Designing a minibinder for a putative Streptomyces pterin-4-alpha-carbinolamine dehydratase

Target sequence: MKGDEITRSFGIRYHGGVAVIVHVADIERLISHHADIDLRWGEVRFSITTHDAGRKLTEADFDLARRIDAIAQAHMAEPLDS

Starting minibinder: SVEEIKKLAKEAKAVLDKFDEKNAEKQKKELTKLADKLQAIVDEADVVVFILLKVFIGKIRLFVQNGEPSPAEIDRIYQLLREELGF

Structure prediction before any mutation:
Amino acid sequence: MKGDEITRSFGIRYHGGVAVIVHVADIERLISHHADIDLRWGEVRFSITTHDAGRKLTEADFDLARRIDAIAQAHMAEPLDS
Amino acid sequence: SVEEIKKLAKEAKAVLDKFDEKNAEKQKKELTKLADKLQAIVDEADVVVFILLKVFIGKIRLFVQNGEPSPAEIDRIYQLLREELGF
């Protein structure tokens, strides 16, 4: 675990990654918690942290990570960092 | 084709609308088959429909996987897809 963030990376074609982002963003607005998102050719990355500087990770961060893992699986994206 | 996308999306919505926990195993298998069929033709859509359709498929598969989101939550993406395709 990198400092005060949780990271996830998935292999997926570019426009498939856009769809994952849209799906994740829809969930994020419902739960009022968000990730930093980075879309590159063949890969989408998520970095999840609580905005408060110096704060430890919270249950909201872990919950969002679990939801992102489930969404990525539903979109048939391949985990890259496991 | 667009017409096949409309047909399959309507079929999936119909299963979701009448989803019944007593028939969950059968209906989830039905939804998986419809998601697979939609997945097979999704690349034929223009970019807007492609994105909406991939999210629709993804929500269906997530529902099959985890029981969430509910069929009612999937309806929102279905309505956007209807508007975009004109049905």

All structures and binding effects described here were computed, and none were measured.

Trial 1. The binder's Lys59, in helix 3, was changed to Gln. The lysine had rested against the target's His23 and formed a salt bridge with its Asp26. The mutation compromised predicted affinity, and the starting design remained the incumbent. No reliable binding pose emerged. Glutamine can hydrogen-bond but has no charge, so losing the attraction to Asp26 was a likely cause.

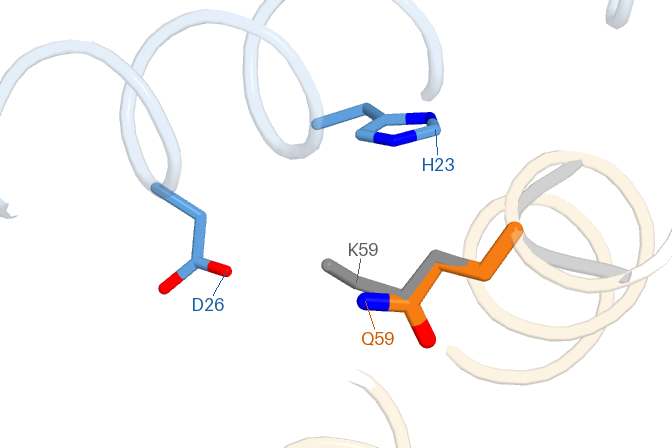
Lys59 to Gln beside the target's His23 and Asp26, with the old side chain gray, the new one orange and target residues blue. These views use one predicted model apiece and draw its polar contacts as dashes; the text goes by what most predictions agree on, which may be fewer bonds.

Trial 2. Two helix 3 edits came together, Phe50 to Trp and Gly58 to Val. Phe50 had packed against the target's His15, while Gly58 grazed its His23, Ala74 and His75. Versus the incumbent, this variant was probably the weaker binder, and it was dropped. The complex could not be modelled with confidence. Both edits added bulk at the interface, and either could have caused crowding.

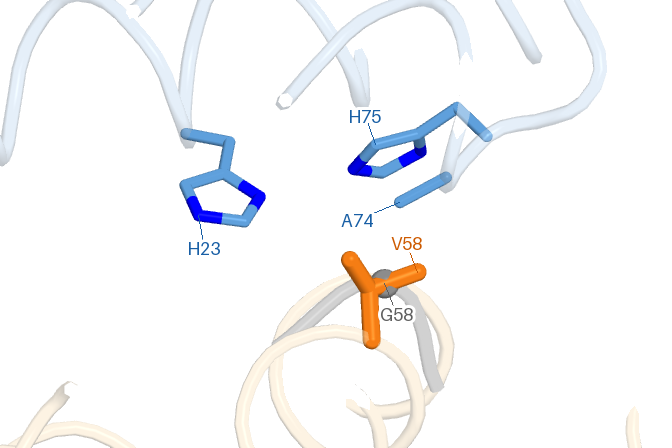
Gly58 to Val, with the target's His23, Ala74 and His75.

Trial 3. Gly58 to Leu was paired with Glu73 to Ser in the binder's helix 4, where the glutamate had only brushed the target's Leu30. In the prediction, the pair hurt binding and was not kept. The pose was uncertain. Glycine lets a helix lie very close to its partner, and leucine may have prevented that approach, although the serine's effect was not separated out.

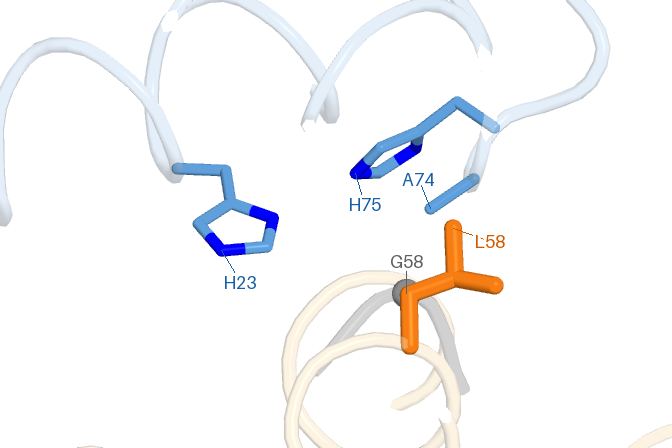
Gly58 to Leu, with the target's His23, Ala74 and His75.

Trial 4. Ile51, which lay in helix 3 against the target's His15, Val18 and Ala19, was changed to Trp. The variant's predicted grip on the target loosened, so the isoleucine stayed. No dependable pose was found. A patch that suited a compact aliphatic side chain probably had too little room for a broad, rigid indole ring.

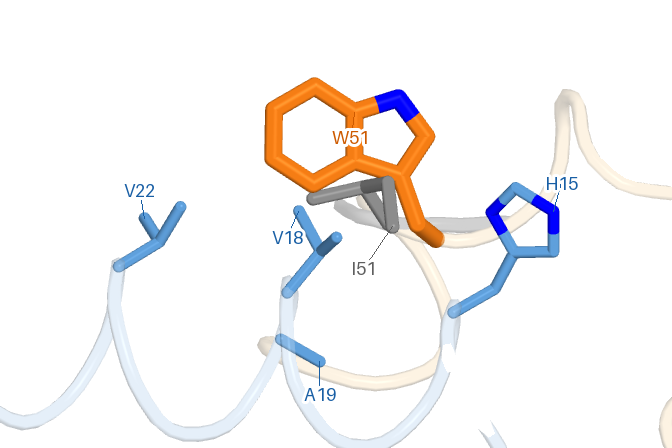
Ile51 to Trp, with the target's His15, Val18, Ala19 and Val22.

Trial 5. Asp46, in the loop leading into the binder's helix 3, was changed to Ser. It had made no lasting contact with the target. The mutation greatly boosted predicted affinity, and the variant became the incumbent. Ser46 did not engage the target either, but the binder's Phe50 gained packing against the target's Arg13, while its Gln65 stopped packing against the target's Gln73. These shifts hardly explained so large a gain. Removing a negative charge or altering the loop may have helped helix 3 settle into place.

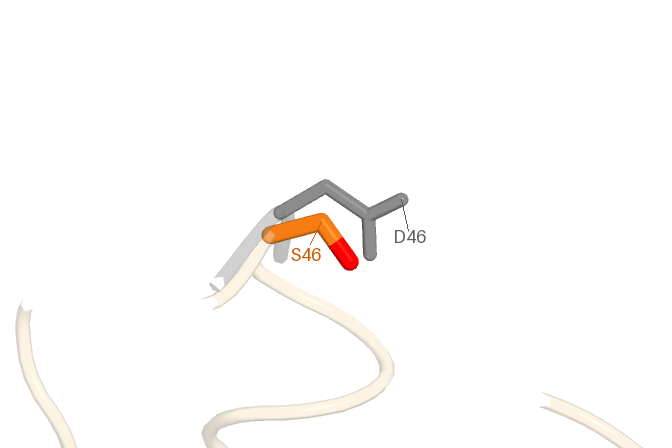
Asp46 to Ser, with no target residue near enough to be drawn.

Trial 6. Val47, near the start of helix 3 and in contact with the target's His15, was changed to Ile. The variant was predicted to bind about as well as the incumbent, which was retained. Ile47 leaned on His15 just as valine had. Both side chains are branched and hydrophobic, and the extra carbon apparently neither clashed nor found anything new to touch.

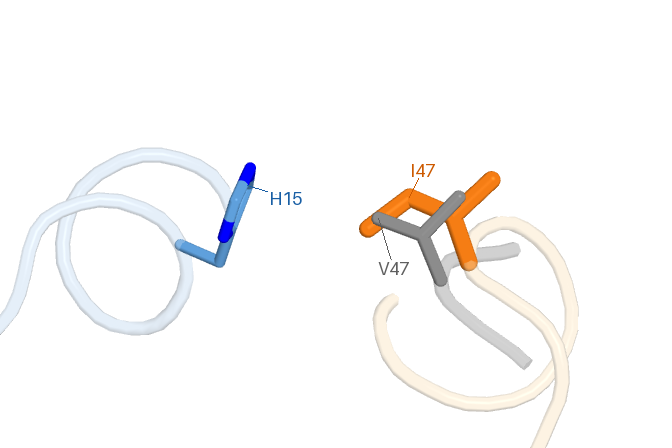
Val47 to Ile, beside the target's His15.

Trial 7. Lys59 to Ala shortened the side chain that lay along the target's His23 and paired with its Asp26. The edit severely hurt computed binding and was discarded. The variant had no convincing pose. Alanine suits a helix well, so the loss more likely reflected the missing reach and charge than a disturbed fold.

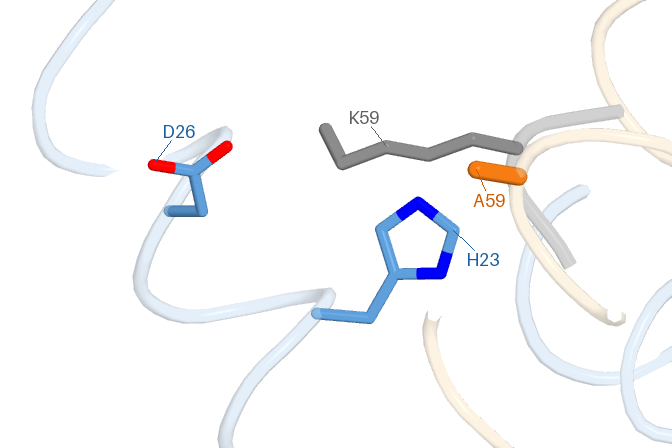
Lys59 to Ala, with the target's His23 and Asp26.

Trial 8. Gly58 to Leu was tried again, now with the binder's Glu73 to Val. The glycine had skimmed the target's His23, Ala74 and His75, and in this incumbent the glutamate sat near the like-charged Asp26 of the target. The modelled grip loosened sharply, and neither edit was kept. No pose could be trusted. Any relief of charge repulsion was evidently insufficient, and suspicion fell on the leucine shared with trial 3, though position 73 had changed both times.

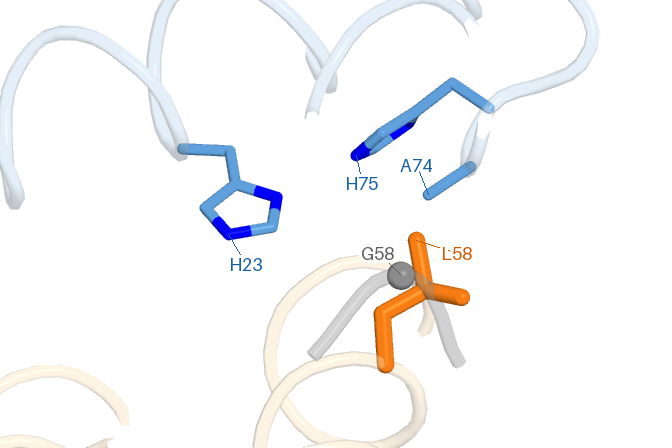
Gly58 to Leu, shown against the target's His23, Ala74 and His75.

Trial 9. Lys54 to Arg and Gly58 to Arg altered neighboring turns of helix 3. Lys54 had packed against the target's Ala19, with Gly58 lying lightly against the target one turn further on. The mutations badly compromised predicted affinity, and the incumbent stood. The binding mode was unresolved. The first edit preserved charge, whereas the second put a long, charged side chain where there had been none, making it the more plausible culprit.

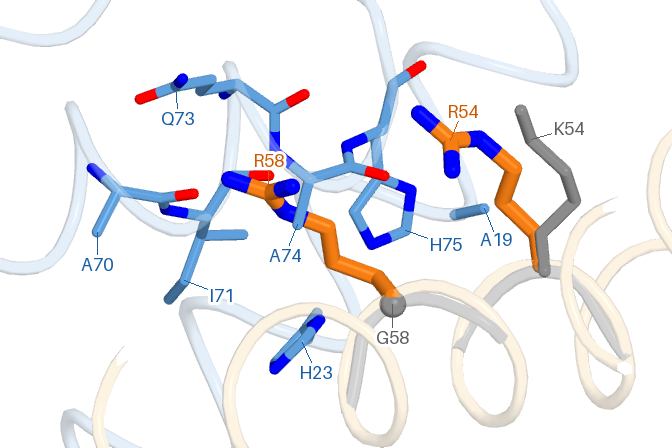
Lys54 to Arg and Gly58 to Arg, laid onto the earlier design's pose, with the target's Ala19, His23, Ala70, Ile71, Gln73, Ala74 and His75.

Trial 10. Asp43 to Glu, in helix 2, accompanied Leu62 to Trp, in helix 3. Asp43 had formed a salt bridge with the target's Arg13, and Leu62 had nestled against its Ala70, Ile71 and Ala74. This variant was probably a far weaker binder than the incumbent and was set aside. It could not be placed reliably on the target. Tryptophan may have overfilled the small hydrophobic patch, or the longer acid may have misaligned the salt bridge.

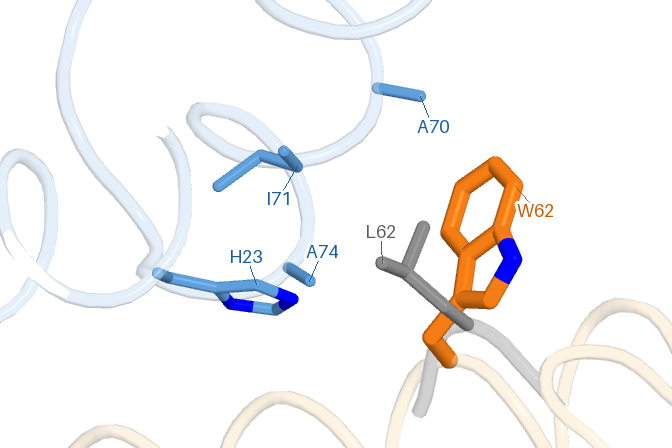
Leu62 to Trp, with the target's His23, Ala70, Ile71 and Ala74.

Trial 11. Val47 to Ala and Leu62 to His changed opposite ends of the helix 3 contact surface, where valine met the target's His15 and leucine its Ala70, Ile71 and Ala74. Together they hurt predicted binding greatly and were not adopted. The model gave no firm pose. Both plausibly weakened hydrophobic packing, alanine by being shorter and histidine by bringing a polar ring to a nonpolar surface.

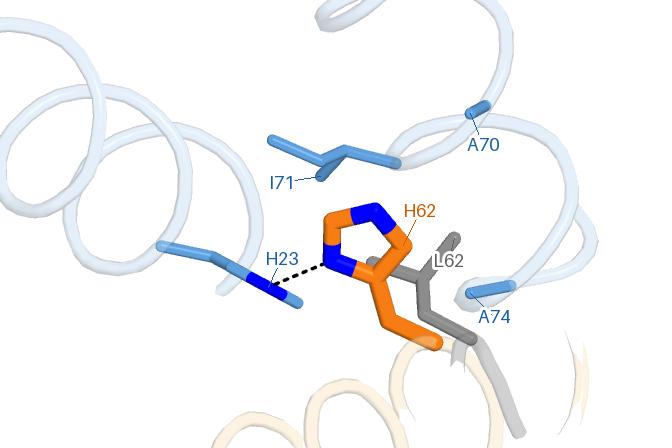
Leu62 to His, with the target's His23, Ala70, Ile71 and Ala74.

Trial 12. Phe50 to Tyr was combined with Arg76 to Lys in the binder's helix 4. Phe50 had packed against the target's Arg13 and His15, while Arg76 had no consistent partner. The predicted grip tightened, and both edits entered the incumbent. Tyr50 kept the His15 contact but not the one with Arg13, and Lys76 stayed clear of the target. Tyrosine retains an aromatic ring while adding a hydroxyl that can hydrogen-bond, but the contacts did not explain the gain or assign it to either edit.

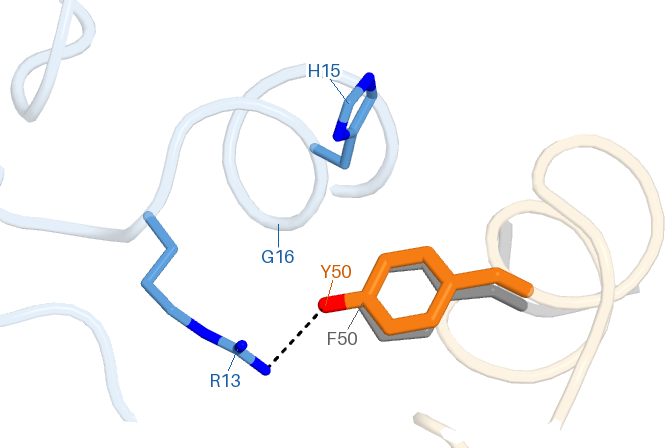
Phe50 to Tyr, with the target's Arg13, His15 and Gly16.

Trial 13. The binder's Gln65 in helix 3 and Leu80 in helix 4 were both changed to Lys. Neither had a persistent target contact in the incumbent. The mutations boosted predicted affinity and were carried forward. Lys65 hydrogen-bonded to the target's Gln73, while Lys80 made no regular contact. The binder's Tyr50, Ile51 and Leu62 picked up packing against the target's Gly16, Val22 and Ile71, respectively, although Ile51 left His15 and the binder's Val55 left Ala19. The new hydrogen bond and a reseated helix may have helped, but a contribution from Lys80 could not be excluded.

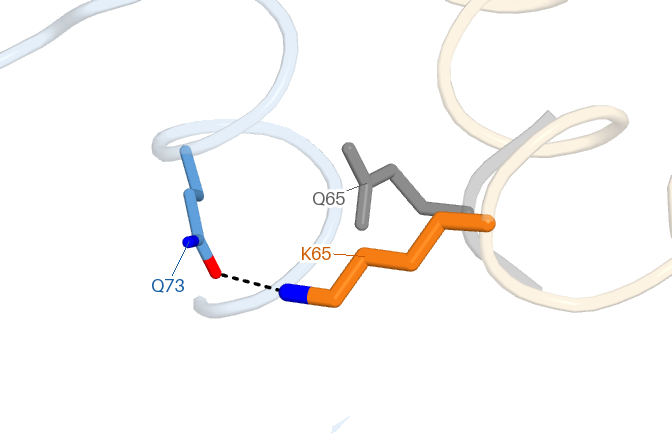
Gln65 to Lys, beside the target's Gln73.

Trial 14. Leu62, still seated on the target's Ala70, Ile71 and Ala74, was changed to Lys with no other edit. The variant was expected to bind far more weakly than the incumbent, so leucine remained. No credible pose was obtained. Burying a charge against nonpolar side chains is costly, and the result suggested, along with the tryptophan and histidine variants, that this patch preferred a medium-sized aliphatic residue.

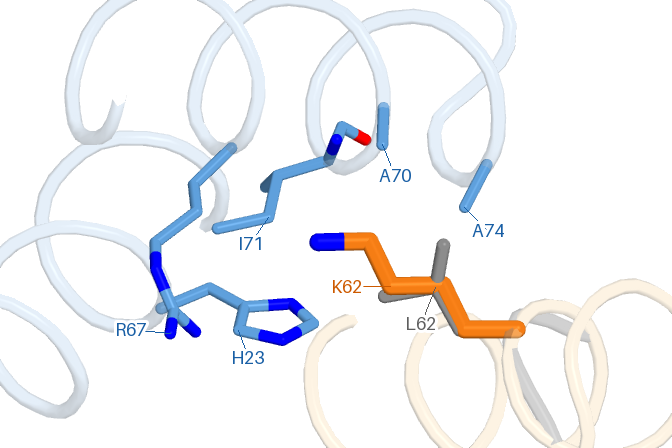
Leu62 to Lys, laid onto the earlier design's pose, with the target's His23, Arg67, Ala70, Ile71 and Ala74.

Trial 15. Lys54 to Tyr was joined by Gly58 to Asn. The lysine had lain against the target's Ala19, and the glycine at the fringe of its His23, Ala74 and His75. The combination hurt modelled binding badly and was rejected. The pose was again indeterminate. Even a modest polar side chain may have been too much at position 58, though the rigid ring at position 54 could also have interfered.

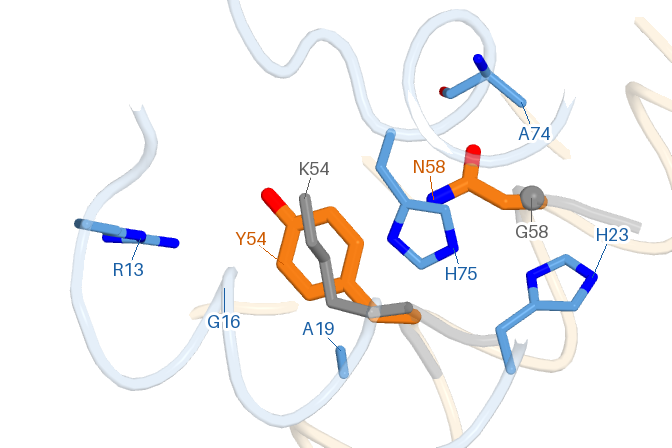
Lys54 to Tyr and Gly58 to Asn, with the target's Arg13, Gly16, Ala19, His23, Ala74 and His75.

Trial 16. Lys59 to Tyr and Lys65 to Arg replaced the binder residues that engaged the target's His23 and Asp26, and its Gln73, respectively. The computed grip loosened greatly, and both lysines stayed. Tyr59 packed against the target's His23 and Ile27 and hydrogen-bonded to Asp26, while Arg65 kept the bond to Gln73 and also packed against it. The binder's Lys54 bonded to the target's His75 backbone and Val55 regained Ala19, but Ile51 lost Val22. The added contacts probably could not make up for the lost salt bridge, in keeping with the earlier edits at position 59, although Arg65 was not tested alone.

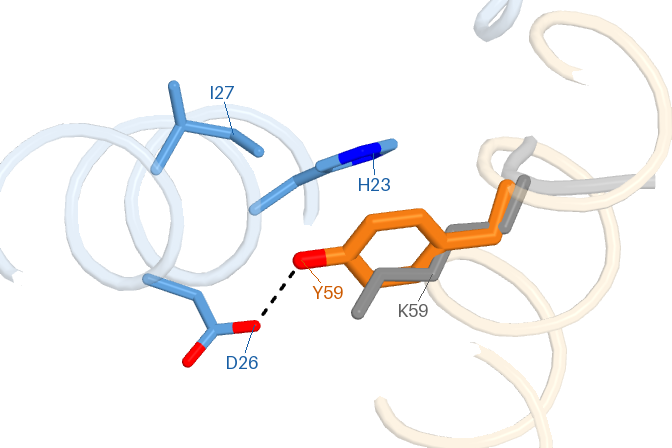
Lys59 to Tyr, with the target's His23, Asp26 and Ile27.

Trial 17. Tyr50 to Phe was combined with Val55 to Phe. Tyr50 had packed against the target's His15 and Gly16 and hydrogen-bonded to the Gly16 backbone, while Val55 sat on its Val22 and His23. The mutations sharply compromised predicted affinity and were not kept. Phe50 retained the packing and added Arg13, but lacked the hydrogen bond. Phe55 extended to the target's Asp26, while the binder's Lys59 lost His23 and Leu62 lost Ile71. The ring at position 55 may have pushed its neighbors off the target, and the missing hydroxyl may also have mattered.

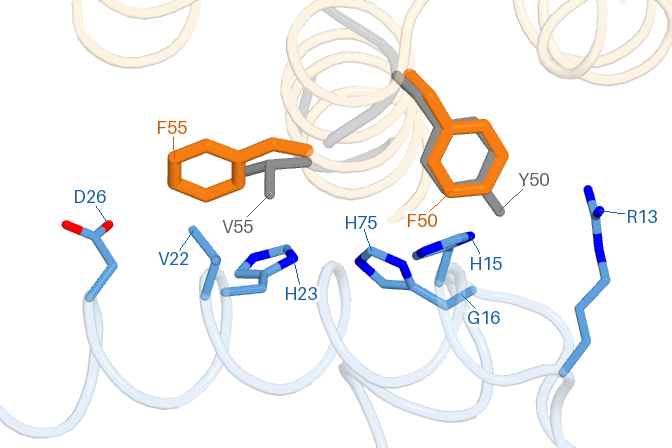
Tyr50 to Phe and Val55 to Phe, with the target's Arg13, His15, Gly16, Val22, His23, Asp26 and His75.

Trial 18. Lys59 to Gly removed the side chain spanning the target's His23 and Asp26. Versus the incumbent, this was probably a much weaker binder, and it was discarded. Gly59 scarcely reached His23, and the salt bridge was gone. Glycine can also destabilize a helix, but the feature common to every replacement tried here was the loss of positive charge.

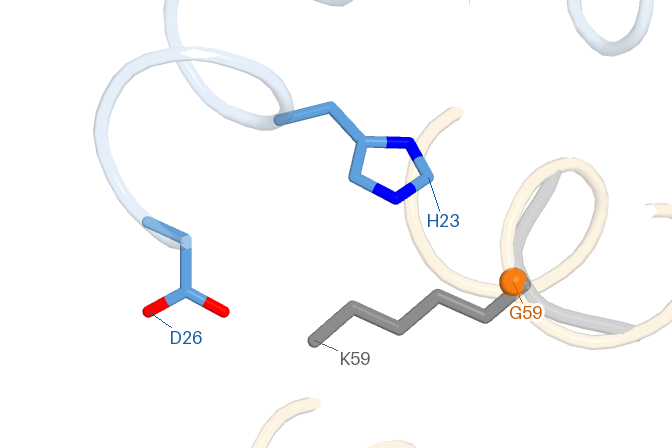
Lys59 to Gly, with the target's His23 and Asp26.

Trial 19. Lys54 to Arg was paired with Leu62 to Arg, changing the binder's contacts with the target's Ala19 and with its Ala70, Ile71 and Ala74. The pair greatly hurt predicted binding, leaving the incumbent in place. No well-defined pose resulted. Arginine at position 62 probably met the same difficulty as lysine, a charge on a nonpolar patch, while the effect at position 54 remained unknown.

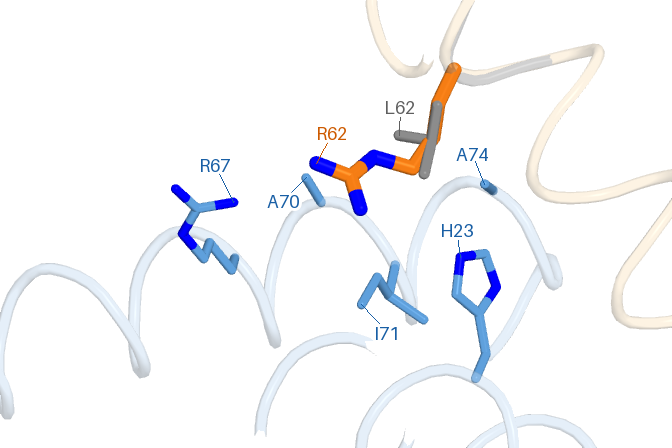
Lys54 to Arg and Leu62 to Arg is represented by a close-up of the Leu62 edit, laid onto the earlier design's pose, with the target's His23, Arg67, Ala70, Ile71 and Ala74.

The best design overall came from trial 13 and carried Asp46 to Ser, Phe50 to Tyr, Gln65 to Lys, Arg76 to Lys and Leu80 to Lys. Its interface was modelled with confidence, and it was predicted to bind far better than the starting design.

Final sequence: SVEEIKKLAKEAKAVLDKFDEKNAEKQKKELTKLADKLQAIVDEASVVVYILLKVFIGKIRLFVKNGEPSPAEIDKIYQKLREELGF

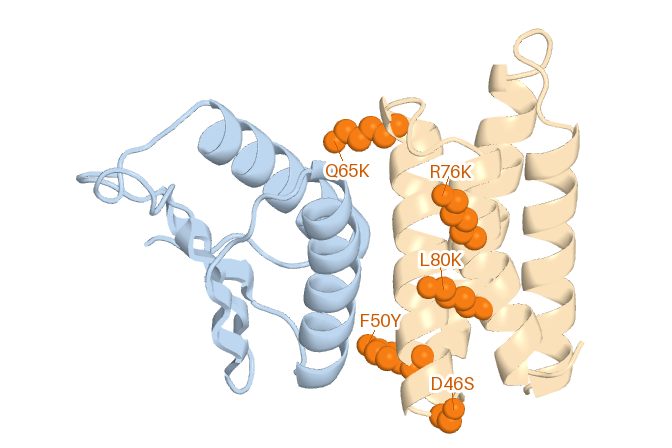
The final complex, with the target pale blue, the binder pale orange and the side chains that differ from the start as orange spheres.

Against this target, the predictions favored a closely fitted helix 3 with aliphatic side chains along its contact face. The binder's Val47 (or Ile) covered the target's His15, and Ile51 covered Val18, Ala19 and Val22. Val55 met Val22 and His23, and Leu62 met Ala70, Ile71 and Ala74. The binder's Lys54 and Arg61 added packing against the target's Ala19 and Ala74.

Around this core, the predictions favored specific polar partners, most clearly a long, positive side chain at binder position 59 for the target's His23 and Asp26. The best design also offered Asp43 to the target's Arg13, Tyr50 to its His15 and Gly16 backbone, and Lys65 to its Gln73. Serine was strongly preferred to aspartate at binder position 46, despite making no steady contact.

The predictions argued against removing the charge at binder position 59, placing a charge at 62, or putting large rings at 51, 55 or 62, with the clearest evidence from the single edits at 51, 59 and 62. They also favored leaving Gly58 alone, since every variant with a side chain there fared worse, though always alongside a second edit.